User: The target is DNA-protecting protein DprA from the Patescibacteria group, possibly a single domain of it.

Target sequence: MDLPKKKWSEDLKLIKPSVERVLYKGNIDLLLDDAPKLAVVGSRRMSDYGKSVIDKWMPTFIQKGITIVSGFMYGVDQTAHKVCLENGGRTIAVLGWGIDRKVAADDEKLYQKILEVNSLIVSEYEGELEGSVWTFPQRNRIVAGIADAVLVIEAAEKSGSLITARLAKMFGKPLVAVPGLVTNKGAEGTNNLLKTGKAVMVTSAEEVLAEMGLGSGQMKMKF

Starting minibinder: SPKKRKDYPPEEVELMEKFYPEWKELAESLKRIQSEDEGEMKFINAVIAQIEDTLEKVKQMLQ

In silico complex, binder last:
């Protein structure tokens, strides 16, 4: 399906570089409703610590009605999708390849589960376009742009998820990050975000909610 | 041998030709950012390097 531009949210229209089209499978209302959206991003080689954070915090996010947005990559992205669904939540997967392209065999179960529970898969690309070095940064701008906040679980210094983090800042989206061990190279990028003040350090799900404006009053704050 | 312009469908070439100038402009805008925070400059420079590495690869694909 192709979402007509007249139905696009303001956030989607403001993404830079501009989005050409939104193609989808599943429940497009997840993109268009006013439920809070949290992008969960990070390393393709997630540590046990990264997984434990997602496992521990996800129930709180789902209880608050948060839709989980991510890029369907191995590691943090797919873990966020999986754990969201295990907690009865809804998720949006933004692909870096054509909407009709078959996923890898190992990823097919998660892909079908997203559709079975009436969640959402989106792509900017028609047909079976193969993922490439240029399509994944393009995908990341959509992840950042449709979210109300971006949570970085774990990222190395040169992780592509740091592009997502930079774009979140450019779009005026709250950026939060989990502190990592100084001995873990997979957390150097995350820790650098915290050192710069570009990301707010979070050590609980409740601190993420507070940065989204959900900690009290139940009002979504926009800046 | 790596694929070149003639090996891609025309629609894919058009997408790459749109990608390149838009993301080059993004990288140039990031280069203008000034900060006294060494950690922030490391972060920004790492992002620029990733974008420029991608741009070089796309340039090769479009040859």
């Amino acid at each position: 399906m192709d979402l007509p531009k007249k139905k696009w949210s303001e956030d989607l229209k403001l993404i830079k570089p501009s989005v050409e089209r939104v193609l989808y499978k599943g429940n497009i209302d997840l993109l268009l409703d006013d439920a809070p959206k949290l992008a969960v991003v990070g390393s393709r080689r997630m540590s046990d610590y990264g997984k434990s954070v997602i496992d521990k915090w996800m129930p709180t996010f789902i209880q608050k009605g948060i839709t989980i947005v991510s890029g369907f990559m191995y590691g943090v992205d797919q873990t966020a999708h999986k754990v969201c669904l295990e907690n009865g939540g809804r998720t949006i997967a933004v692909l870096g390849w054509g909407i009709d392209r078959k996923v890898a065999a190992d990823d097919e179960k998660l892909y079908q589960k997203i559709l079975e529970v009436n969640s959402l898969i989106v792509s900017e690309y028609e047909g079976e376009l193969e993922g490439s070095v240029w399509t994944f940064p393009q995908r990341n701008r959509i992840v950042a742009g449709i979210a109300d906040a971006v949570l970085v679980i774990e990222a190395a210094e040169k992780s592509g998820s740091l592009i997502t983090a930079r774009l979140a800042k450019m779009f005026g989206k709250p950026l939060v990050a989990v502190p990592g061990l100084v001995t873990n190279k997979g957390a150097e990028g995350t820790n650098n975000l915290l050192k710069t003040g570009k990301a707010v350090m979070v050590t609980s799900a409740e601190e993420v909610l507070a940065e989204m404006g959900l900690g009290s009053g139940q009002m979504k704050m926009k800046f | 041998s790596p694929k070149k312009r003639k090996d891609y469908p025309p629609e894919e070439v058009e997408l790459m030709e749109k990608f390149y100038p838009e993301w080059k402009e993004l990288a140039e805008s990031l280069k203008r950012i000034q900060s006294e925070d060494e950690g922030e400059m490391k972060f920004i420079n790492a992002v620029i390097a990733q974008i420029e590495d991608t741009l070089e690869k796309v340039k090769q694909m479009l040859q």

Advisor: Every structure here, like every gain, loss or tie, is a computational estimate rather than a measurement.

User: The first step is p.Leu15Arg, in the binder's first helix, where the leucine rests against target Trp134. What happens?

Advisor: It is predicted to be advantageous and becomes the parent for further swaps. Arginine keeps the Trp134 contact, reaches target Tyr125 and forms salt bridges with target Glu20 and Glu126. These charge pairs probably outweigh the nearby positive charge of target Arg21 and binder Trp23's loss of a hydrogen bond to target Gln138 and of contact with Ile163.

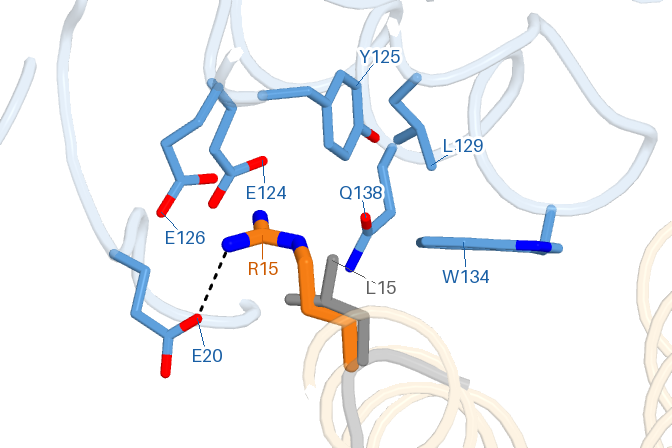
The p.Leu15Arg swap near target Glu20, Glu126 and Trp134, with the old side chain gray, the new one orange and target residues blue. Dashes in these pictures mark polar contacts in a single prediction; the discussion ignores those that don't recur across predictions.

User: What about p.Gln50Ser, in the second helix? The glutamine hydrogen-bonds to the target backbone at Lys158 and Ser159 and lies against Ile163.

Advisor: The modelled interaction gets much weaker. Serine loses those bonds and only grazes Ile163, while binder Thr54 loses target Trp134. Serine is probably too short to fill this space.

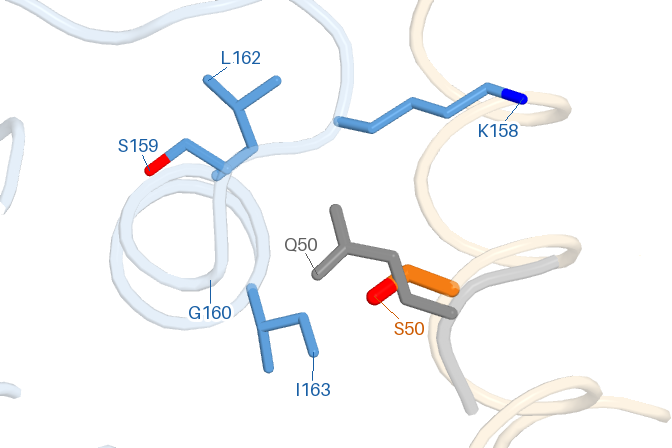
The p.Gln50Ser swap beside target Lys158, Ser159 and Ile163.

User: Next come p.Lys18Phe, p.Trp23Tyr, p.Asp37Asn and p.Gln50His. On the target, Lys18 pairs with Glu20, Trp23 meets Pro17, Pro137 and Gln138, and the loop residue Asp37 brushes Lys195 and Thr196. Gln50 has its backbone bonds.

Advisor: This is a far poorer predicted binder, with no reliable placement on the target. Losing a salt bridge while shrinking a large ring may contribute, but the swaps cannot be judged separately.

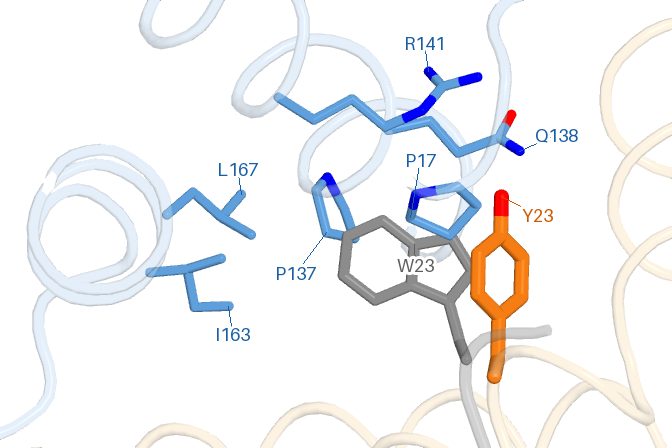
The p.Trp23Tyr swap, overlaid on the parent's pose, near target Pro17, Pro137 and Gln138.

User: And p.Lys18Arg, p.Phe19Gln, p.Glu40Phe and p.Lys42Leu? Phe19 sits against target Trp134 and Gln138. Lys18, Glu40 and Lys42 form salt bridges with target Glu20, Lys198 and Glu157, respectively.

Advisor: The set is predicted to be severely damaging, and the binder's position becomes uncertain. Removing an aromatic contact and two charge pairs at once is a plausible cause.

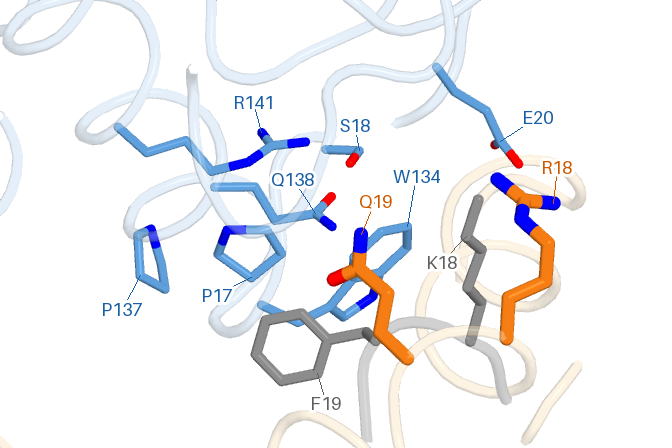
The p.Phe19Gln and p.Lys18Arg swaps, overlaid on the parent's pose, near target Glu20, Trp134 and Gln138.

User: How does p.Arg15Phe fare? The arginine bridges target Glu20 and Glu126 and touches Tyr125 and Trp134.

Advisor: It is far inferior by the score, and no dependable pose emerges. Phenylalanine cannot pair with the glutamates. Since the uncharged leucine did allow a pose, the rigid ring may also fit badly.

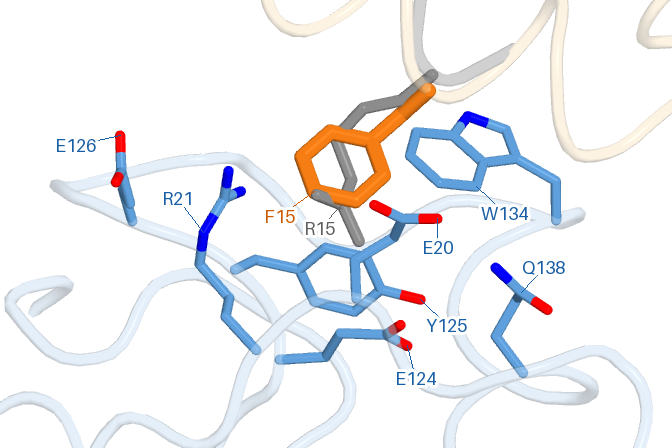
The p.Arg15Phe swap among target Glu20, Glu126 and Trp134.

User: What if p.Arg15Tyr replaces that same bridging arginine?

Advisor: The modelled interaction gets weaker, though less so than with phenylalanine. Tyrosine hydrogen-bonds to target Arg21 and the Glu126 backbone, and touches Tyr125, Leu129 and Trp134. Its hydroxyl seems to suit this polar patch, but even with new contacts elsewhere it does not make up for the salt bridges.

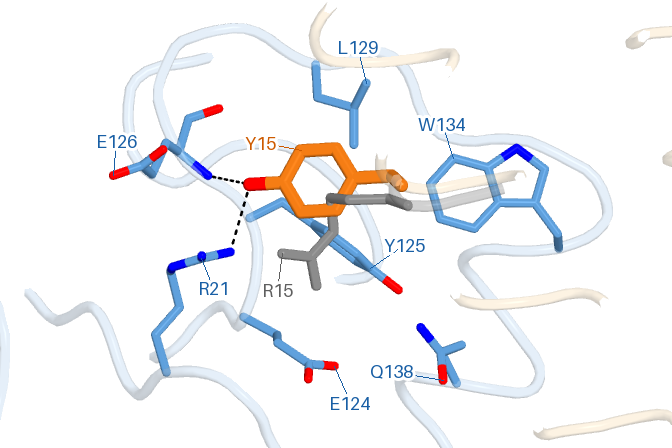
The p.Arg15Tyr swap near target Arg21, Glu126 and Trp134.

User: Now p.Lys18Val, p.Leu26Val, p.Phe43Ile and p.Met61Gln. On the target, Lys18 pairs with Glu20, Leu26 touches Met170, Phe43 lies across Leu162, Ala165, Arg166 and Leu193, and Met61 skims Ser132 through Trp134.

Advisor: The result is a poorer predicted binder. Val18 and Gln61 make no lasting contact, Val26 shifts to target Pro17, and Ile43 meets target Asn192, Leu193 and Thr196. The lost salt bridge and Met170 contact may both matter.

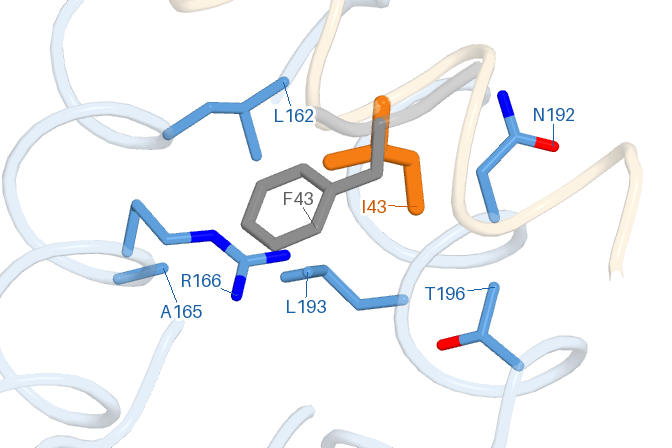
The p.Phe43Ile swap near target Arg166, Asn192 and Leu193.

User: The next step combines p.Asp37Gln, p.Lys42Arg, p.Val47Leu and p.Thr54Ala. On the target, Asp37 brushes Lys195 and Thr196, Lys42 pairs with Glu157, Val47 nestles against Leu162, Ile163 and Arg166, and Thr54 meets Val133 and Trp134.

Advisor: By the score it is much inferior, and the complex cannot be modelled with confidence. Leucine might crowd the target helix while alanine leaves a gap, though neither is tested alone.

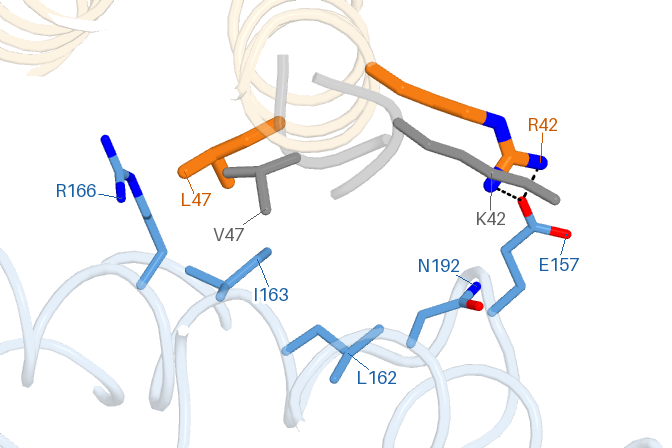
The p.Val47Leu and p.Lys42Arg swaps near target Glu157, Leu162, Ile163 and Arg166.

User: What of p.Val47Ile, p.Gln50Phe, p.Thr54Trp and p.Lys57Ile? Val47 and Gln50 both touch target Ile163, while Thr54 and Lys57 both touch target Val133.

Advisor: Together they are predicted to be very damaging, leaving no trustworthy pose. The added bulk along one helix face, particularly tryptophan for threonine, may be more than the surface can hold.

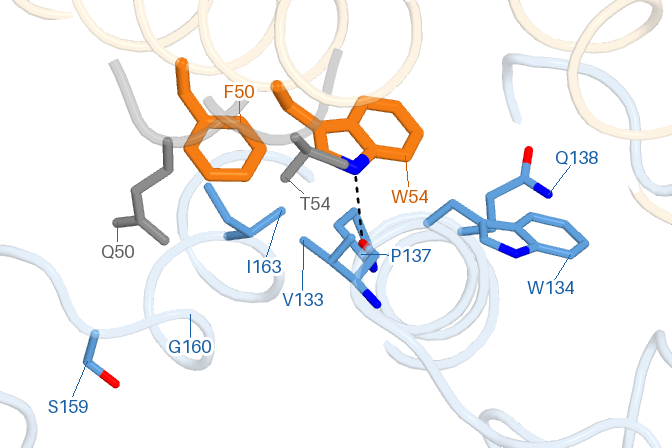
The p.Thr54Trp and p.Gln50Phe swaps near target Val133, Trp134 and Ile163.

User: Consider p.Trp23Lys, p.Asp37Asn, p.Gly39Asn and p.Glu40Tyr. On the target, Trp23 covers Pro17, Pro137 and Gln138, Asp37 and Gly39 graze Thr196, and Glu40 pairs with Lys198.

Advisor: The modelled interaction weakens sharply, with no clear binding position. Lysine lacks tryptophan's flat surface for the prolines, and tyrosine lacks the charge for Lys198, so either could contribute.

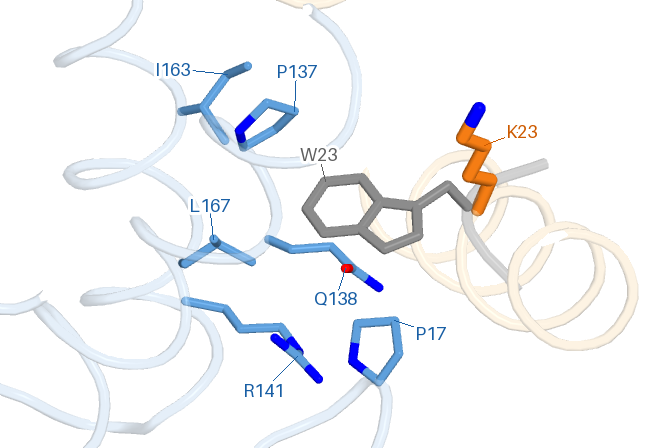
The p.Trp23Lys swap, overlaid on the parent's pose, near target Pro17, Pro137 and Gln138.

User: How about p.Pro9Ser, p.Pro21Ala, p.Phe43Val and p.Ile44Leu? Neither proline has a lasting target contact. Phe43 spans target Leu162, Ala165, Arg166 and Leu193, and Ile44 just reaches Arg166.

Advisor: This is a better predicted binder, and it becomes the new parent. Ser9 and Ala21 stay off the target, Val43 touches only target Asn192, Leu44 still grazes Arg166, and binder Trp23 regains target Ile163. The contacts do not readily explain the gain. Removing Pro21 may steady the first helix, but no swap is isolated.

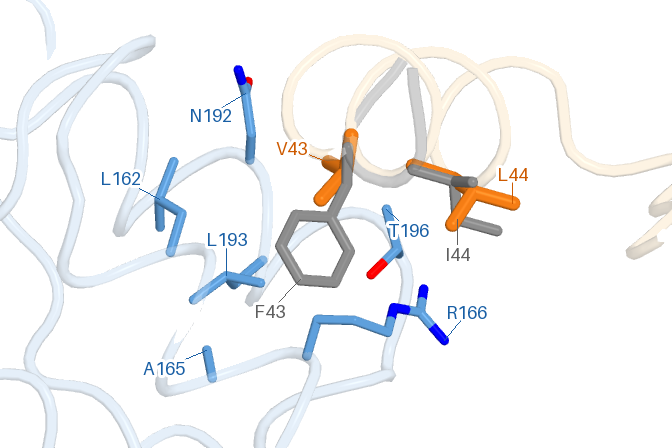
The p.Phe43Val and p.Ile44Leu swaps near target Arg166, Asn192 and Leu193.

User: Next are p.Glu11Arg, p.Glu22Phe, p.Val47Glu and p.Gln50Glu. On the target, Glu11 sits near the like-charged Glu126, Glu22 touches Pro17, Val47 meets Leu162, Ile163 and Arg166, and Gln50 bonds to the Ser159 backbone.

Advisor: The variant is inferior by the score. Arg11 and Glu47 gain salt bridges with target Glu20 and Arg166, and Phe22 touches target Lys16 and Pro17. However, Glu47 gives up Leu162 and Ile163, Glu50 loses the backbone bond, and binder Trp23 leaves target Pro17, Pro137 and Gln138. The new charge pairs apparently cannot repay those losses.

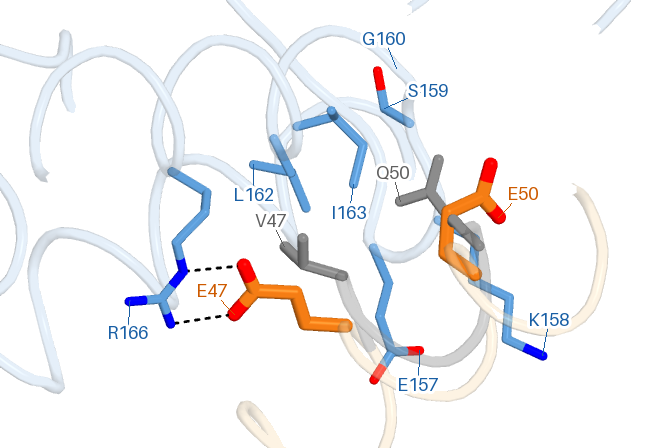
The p.Gln50Glu and p.Val47Glu swaps near target Ser159, Ile163 and Arg166.

User: And p.Glu11Arg with p.Phe19Met, p.Leu26Glu and p.Ile51Met? On the target, Glu11 is near Glu126, Phe19 contacts Trp134, Pro137 and Gln138, Leu26 meets Met170, and Ile51 skims Ile163.

Advisor: Predicted binding is much poorer, and the model finds no convincing arrangement. Losing the ring at 19 and putting a charge beside the nonpolar Met170 are both possible causes.

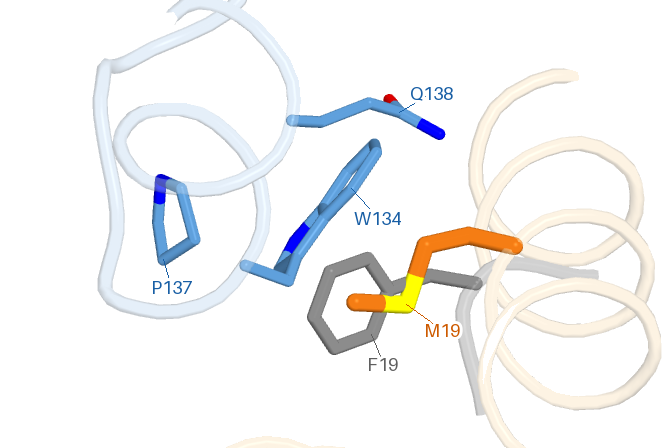
The p.Phe19Met swap near target Trp134, Pro137 and Gln138.

User: What does p.Gln50Tyr do alone? The glutamine touches target Lys158 and Ile163 and bonds to the Ser159 backbone.

Advisor: It is predicted to be tolerated, with about the same result, so the parent stays. Tyrosine loses the bond but lies against target Pro137, Gly160 and Ile163. Binder Ile51 gains contact with Ile163, while Phe19 loses Pro137. Broader packing can apparently replace the hydrogen bond, something serine could not offer.

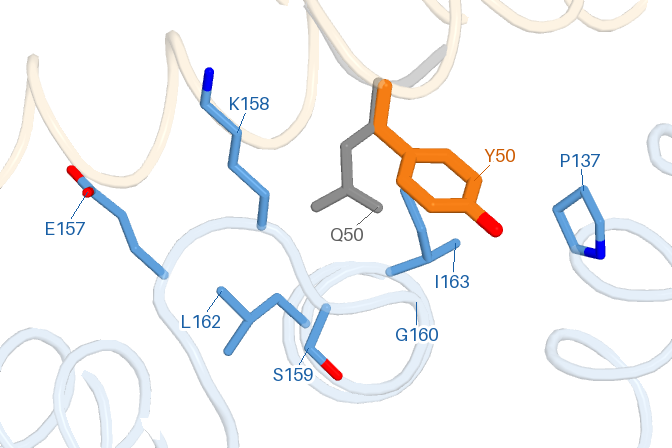
The p.Gln50Tyr swap near target Pro137, Gly160 and Ile163.

User: Now p.Lys18Ala, p.Glu40Asp, p.Lys57Leu and p.Met61Leu. Lys18 and Glu40 pair with target Glu20 and Lys198, Lys57 touches target Val133, and Met61 skims target Ser132 through Trp134.

Advisor: This combination is predicted to be damaging. Asp40 keeps its salt bridge, Leu57 keeps Val133 and Leu61 grazes Ser132, but Ala18 loses its partner and binder Phe19 loses target Pro137. Those losses may explain the drop, despite a new pairing of binder Lys3 with target Glu130.

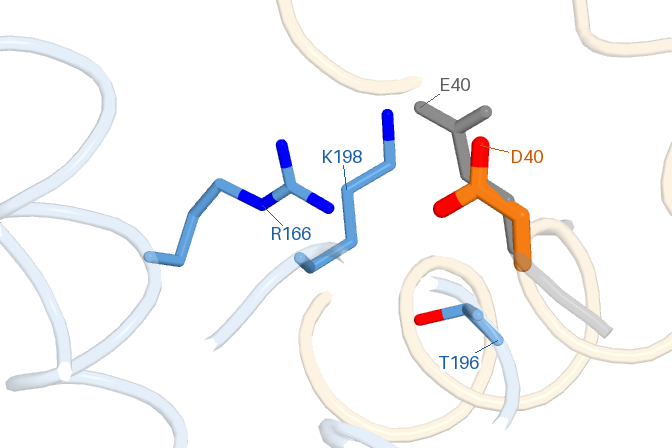
The p.Glu40Asp swap beside target Thr196 and Lys198.

User: What about p.Ala49Ser? The alanine has no consistent contact with the target.

Advisor: The modelled interaction is essentially unchanged, and the swap is not kept. Serine adds a hydrogen bond to target Lys158, probably worth little at an edge where water competes for it.

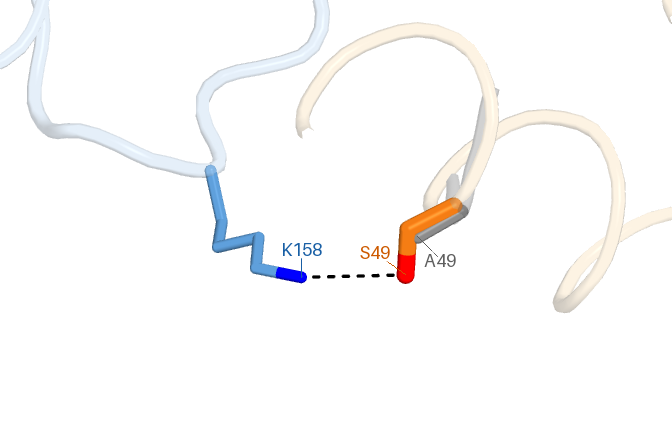
The p.Ala49Ser swap beside target Lys158.

User: Which design is best overall?

Advisor: The one carrying p.Leu15Arg plus p.Pro9Ser, p.Pro21Ala, p.Phe43Val and p.Ile44Leu. It is a far better predicted binder than the start, with a confidently modelled interface.

Its sequence: SPKKRKDYSPEEVERMEKFYAEWKELAESLKRIQSEDEGEMKVLNAVIAQIEDTLEKVKQMLQ

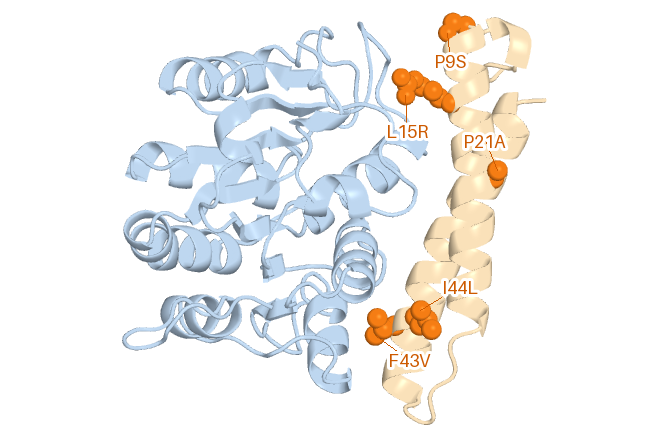
The final complex, with the target pale blue, the binder pale orange and side chains that differ from the start as orange spheres.

User: What does this target want from a binder?

Advisor: The predictions favor a nonpolar center with matched charges around it. On the binder's first helix, that means Met16, Phe19 and Trp23 covering target Trp134, Pro137 and Gln138, Leu26 against target Met170, and positive Arg15 and Lys18 facing target Glu20.

On the second helix, they favor an acid at 40 for target Lys198, compact Val47 against target Leu162 and Ile163, and Thr54 and Val58 beside target Trp134. Position 50 accepts glutamine or tyrosine, and 43 need not be aromatic.

Single swaps argue against aromatic rings at 15 and serine at 50. Less certainly, because the evidence comes from grouped swaps, the predictions disfavor replacing the rings at 19 and 23, removing the charge at 18 or 40, and adding bulk or charge at 47.